Designing a minibinder against Cereibacter TadA

The target is the tRNA(Arg) A34 adenosine deaminase TadA from Cereibacter.

Target sequence: MTGQNEIDSHLMRKLISRARVASGDAGKAGIAAALIRDGQILAEGVNHVHLAPDPTQHAEIVAIGRAAAALGRADLSHCVLMSTLQPCEMCLAAARFAGIRRIVFAARQENVAAKYFAFPHLTLDDFQRAGPDFEAVGGICEAEVLDLYFDGQE

Starting binder sequence: SRRERRLRKRIRQLGKIKEDIAEALELVARALASSDSGEKRALLREAYNILDEVSDAAFQMIMELKAEQ

All structures and binding effects described here are computed predictions, with no experimental measurements behind them.

1. Y48D scores below the starting design. Tyr48, on the binder's second helix, hydrogen-bonds to target Ser17 and Arg18 and lays its ring against Ser17 and Val21. Aspartate only grazes Ser17, probably because it lacks both the reach and the nonpolar surface. Tyr48 stays.

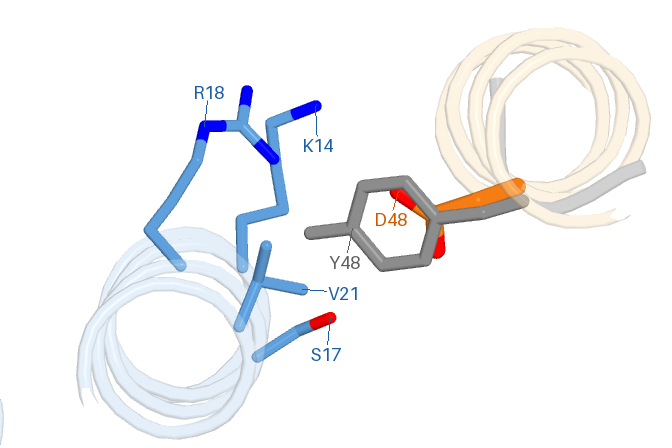
Y48D beside target Ser17, Arg18 and Val21, with the old side chain gray, the new one orange and target residues blue. Each close-up shows one of several predicted models, with close polar atoms joined by dashes; the discussion ignores those that don't recur across predictions.

2. Together, Y48H and D52P are predicted to impair binding. His48 keeps most of tyrosine's contacts but loses the hydrogen bond to target Arg18. Pro52 gives up aspartate's salt bridges to target Lys14 and Arg18, and may also strain the second helix. Either swap could be responsible, and neither is kept.

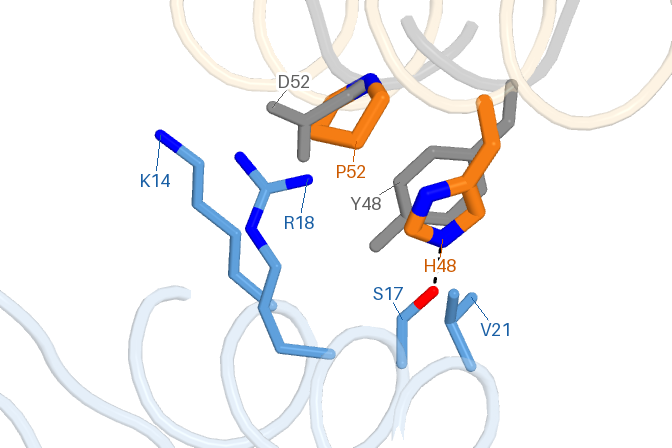
Y48H and D52P with target Lys14, Ser17, Arg18 and Val21.

3. The pair K40D and R45Q is predicted to improve binding. Both lie on the second helix. Position 40 has no lasting target contact before or after, and Gln45 loses arginine's salt bridge to target Asp25, while binder Leu32 gains a contact with target Val21. The binder's lower positive charge might suit this lysine- and arginine-rich surface, but the contacts give no clear explanation. This variant becomes the parent sequence.

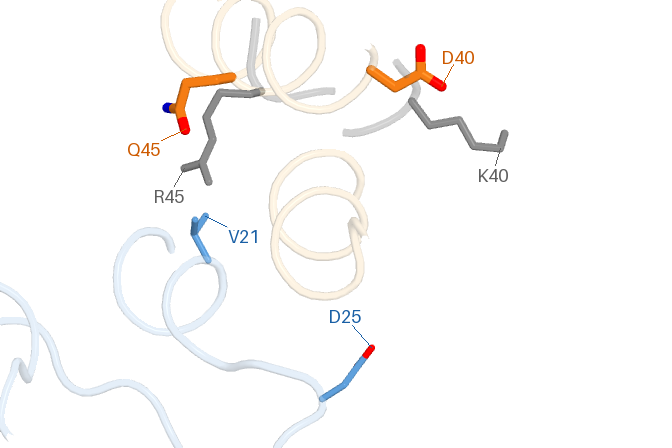
R45Q and K40D with target Val21 and Asp25.

4. D56E scores below the parent sequence. Asp56, on the second helix, hydrogen-bonds to target His10 and both rests against and forms a salt bridge with Lys14. Glutamate keeps the polar interactions but loses the close packing, and binder Met63 leaves target Glu6. The extra methylene seems to spoil the fit despite the conserved charge, so Asp56 stays.

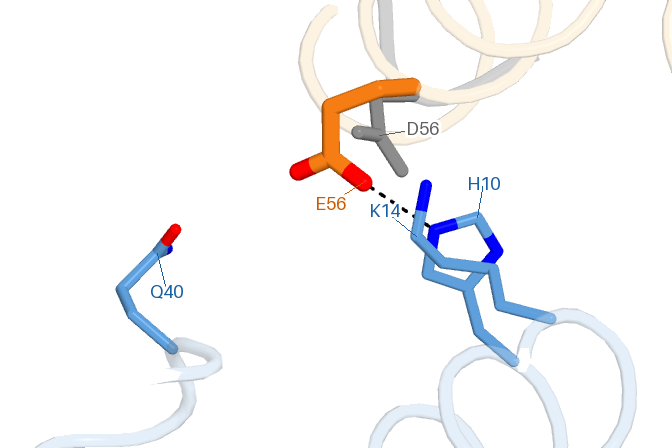
D56E with target His10, Lys14 and Gln40.

5. Combining K18R with D56Y is predicted to be very harmful. In the parent sequence, first-helix Lys18 lies against target His10, close to the like-charged Arg13, and Asp56 engages His10 and Lys14. The variant cannot be placed reliably on the target, so its contacts are unknown. Replacing a short acid with a bulky ring is a plausible cause, though the arginine may contribute. Both swaps are dropped.

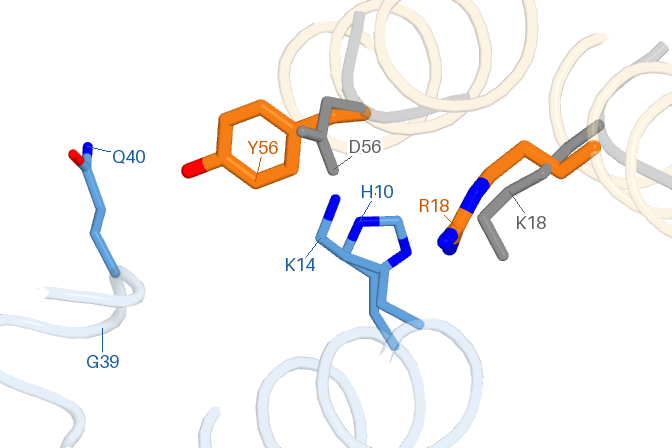
D56Y and K18R laid onto the earlier design's pose, with target His10 and Lys14.

6. K18S scores above the parent sequence. Serine gives up the contact with target His10 but removes a positive charge from beside Arg13, and relief of that repulsion may explain the gain. Along the first helix, binder Leu25 and Ala29 now meet target Ser17, although binder Arg30 comes near the like-charged Arg20 and Met63 loses target Glu6. Ser18 joins Asp40 and Gln45 in the parent sequence.

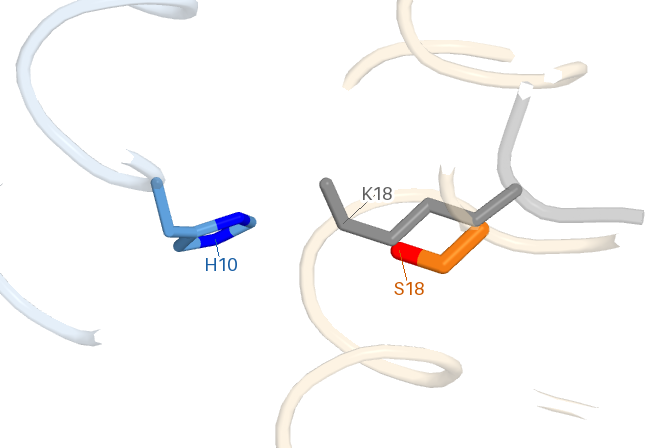
K18S with target His10.

7. R30N with L32Y, both on the first helix, scores far below the parent sequence. Asn30 trades arginine's packing and like-charge approach to target Arg20 for a hydrogen bond. Tyr32 keeps leucine's contact with target Val21, extends to Gly24 and Asp25, and hydrogen-bonds to Asp25. Binder Arg41 also bonds to the target's Gly24 backbone. These seemingly favorable contacts do not explain the loss, and the pair is discarded.

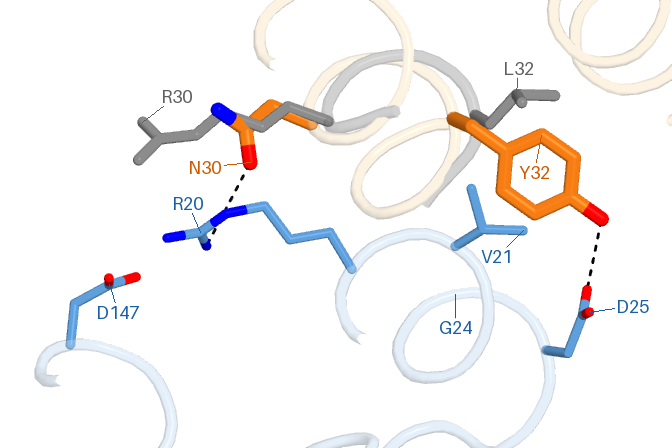
L32Y and R30N with target Arg20, Val21, Gly24 and Asp25.

8. A33K is predicted to impair binding severely. At this first-helix position, alanine and lysine alike only brush target Arg20 and Gly24. Elsewhere, binder Leu25 and Ala29 lose target Ser17, and binder Glu26 loses its salt bridge to Arg20. A long, positive side chain near Arg20 may push the helix away. Ala33 is retained.

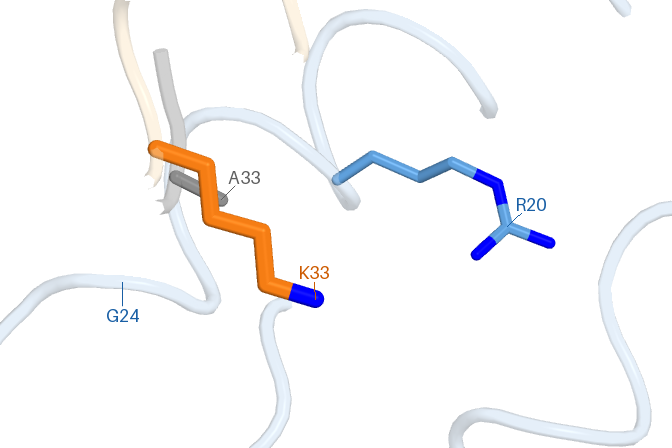
A33K with target Arg20 and Gly24.

9. The variant carrying L32Y and D56N is predicted to bind much more weakly, and no dependable model of the complex emerges. Leu32 had covered target Val21, while Asp56 had engaged His10 and Lys14. Asparagine cannot form the Lys14 salt bridge, but Tyr32 also appears in the poorly scoring variant 7, so the blame cannot be assigned. The parent sequence is unchanged.

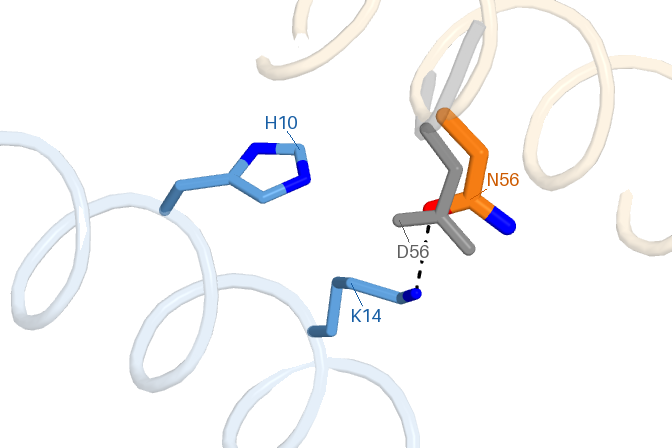
D56N with target His10 and Lys14.

10. L32I is predicted to be harmless, scoring about level with the parent sequence. Isoleucine sits against target Val21 as leucine does, which suggests that either aliphatic shape serves this hydrophobic contact. With nothing gained, Leu32 stays.

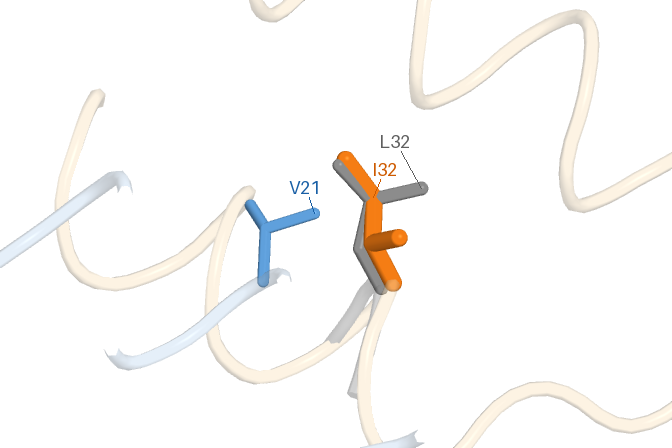
L32I with target Val21.

11. F59Q scores far below the parent sequence. Phe59, on the second helix, spreads its ring across target Glu6, Ile7 and His10. With glutamine, the binder's placement becomes uncertain. A flexible polar side chain presumably cannot replace that broad, flat surface, and the swap is dropped.

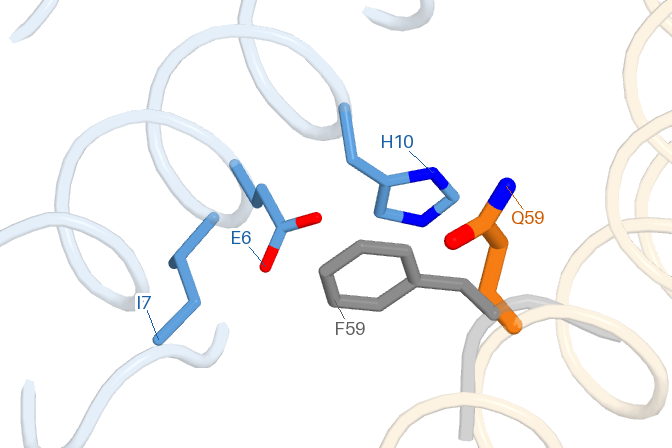
F59Q laid onto the earlier design's pose, with target Glu6, Ile7 and His10.

12. A29Y and A33W together are predicted to be very harmful, and the binder shifts on the target. Position 29 moves from target Ser17 and Arg20 to Arg18 and Val21. Position 33, once just touching Arg20 and Gly24, now meets target Val21, Ala22 and Val46. Binder Arg30 leaves Arg20 for Val21 and Met63 regains target Glu6, but the Leu25 contact with Ser17 and the Glu26 salt bridge to Arg20 disappear. The original arrangement probably lacks room for one or both rings, and the alanines stay.

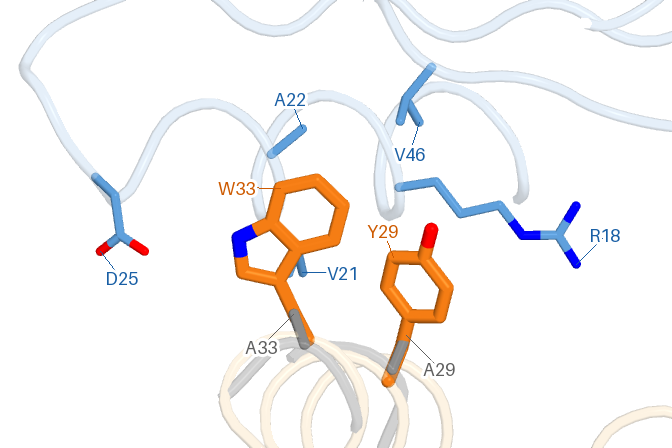
A33W and A29Y, with the old binder laid onto the new pose, beside target Arg18, Val21, Ala22 and Val46.

13. F59L is predicted to impair binding sharply. Of phenylalanine's target partners, leucine keeps His10 and loses Glu6 and Ile7. Binder Met63 reaches Ile7 and the Asp52 backbone hydrogen-bonds to target Lys14, while Asp56 loses its packing against that lysine. Taken with F59Q, this suggests that the site needs the ring's size and shape as well as hydrophobicity. Phe59 is retained.

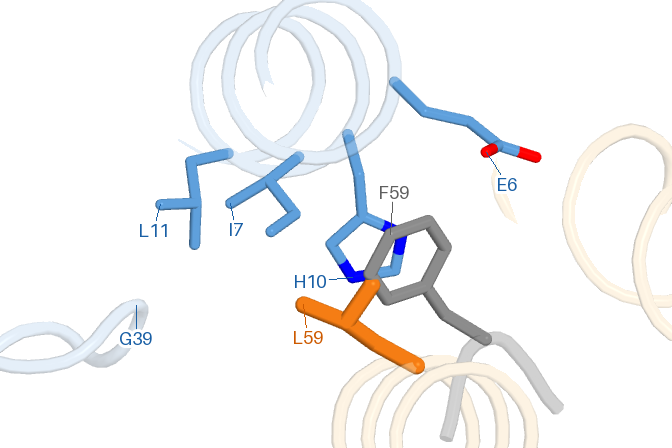
F59L with target Glu6, Ile7 and His10.

14. S55T scores about the same as the parent sequence. Ser55, on the second helix, only skims target His10, whereas threonine leans against Lys14. The extra methyl group apparently fits without adding much, and it is not carried forward.

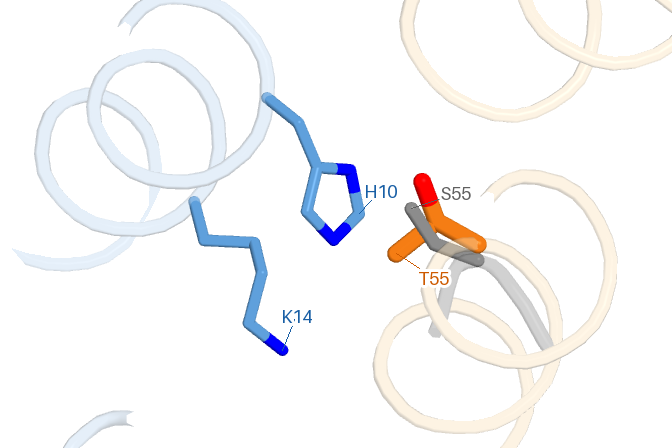
S55T with target His10 and Lys14.

15. Y48H on its own scores far below the parent sequence. Histidine still hydrogen-bonds to target Ser17 and contacts Val21, but loses tyrosine's hydrogen bond to Arg18 and its packing against Ser17. Like aspartate, it is probably too short to span the site. In this background the swap is predicted to be harmful even without the proline of variant 2, and Tyr48 stays.

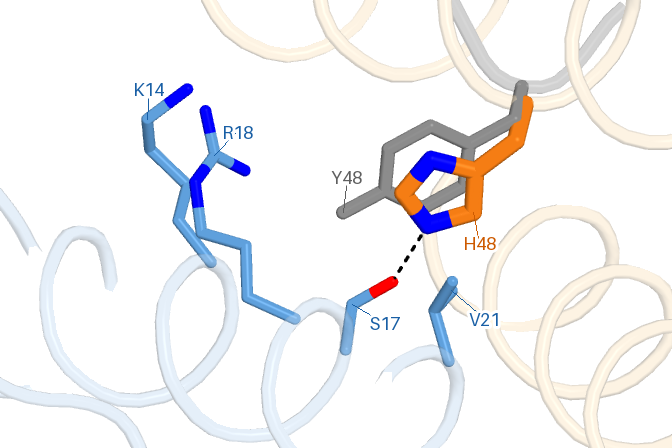
Y48H with target Ser17, Arg18 and Val21.

16. E26D is predicted to be helpful. Glu26, on the first helix, both lies along target Arg20 and forms a salt bridge with it, and aspartate keeps only the salt bridge. A shorter side chain may hold that charge pair with less loss of flexibility, though the contacts alone do not explain the gain. The swap is kept.

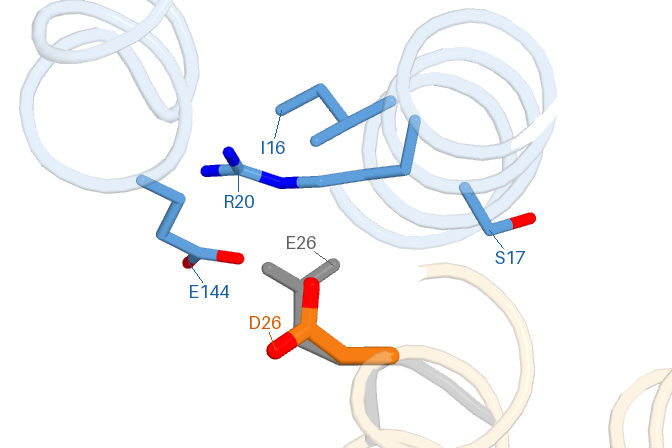
E26D with target Ser17 and Arg20.

The best design carries K18S, E26D, K40D and R45Q. It scores far above the starting design, and its interface is predicted with confidence.

Final binder sequence: SRRERRLRKRIRQLGKISEDIAEALDLVARALASSDSGEDRALLQEAYNILDEVSDAAFQMIMELKAEQ

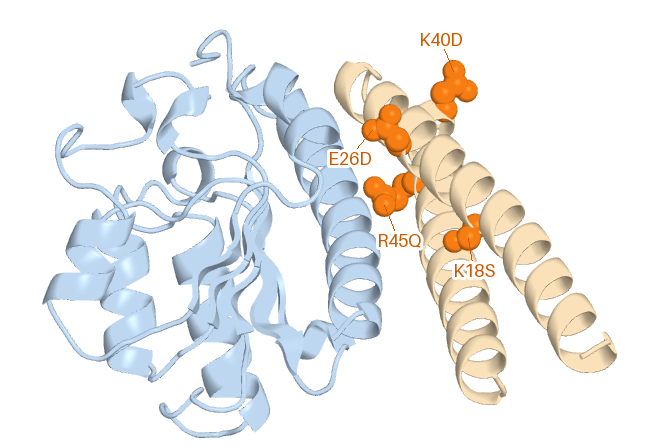
The whole final complex, with the target pale blue, the binder pale orange and side chains that differ from the start as orange spheres.

The predictions favor a binder that meets this helical, largely positive face of TadA with two aromatic anchors and well-placed acids. On the binder's second helix, Tyr48 spans target Ser17, Arg18 and Val21, and Phe59 covers Glu6, Ile7 and His10. Smaller side chains score lower at both positions. Between them, Asp52 pairs with target Lys14 and Arg18, and Asp56 engages His10 and Lys14, where aspartate is preferred even to glutamate. Binder Lys66 adds a salt bridge to target Glu6.

On the first helix, the models favor Asp26 opposite target Arg20, and leucine or isoleucine at 32 against Val21. Binder Glu19 pairs with target Arg13 and Leu25 rests on Ser17, though neither was varied. A small neutral residue is preferred to lysine at binder position 18, and the less positive combination of Asp40 and Gln45 is favored as a pair.

The changes to avoid are shrinking the anchors, replacing Asp56, putting lysine at 33 and crowding Ala29 and Ala33 with rings. Tyr32 and Pro52 are also suspect, although they were tried only alongside other swaps. Extra contacts are no guide in themselves, since several variants gain them and are still predicted to bind much more weakly.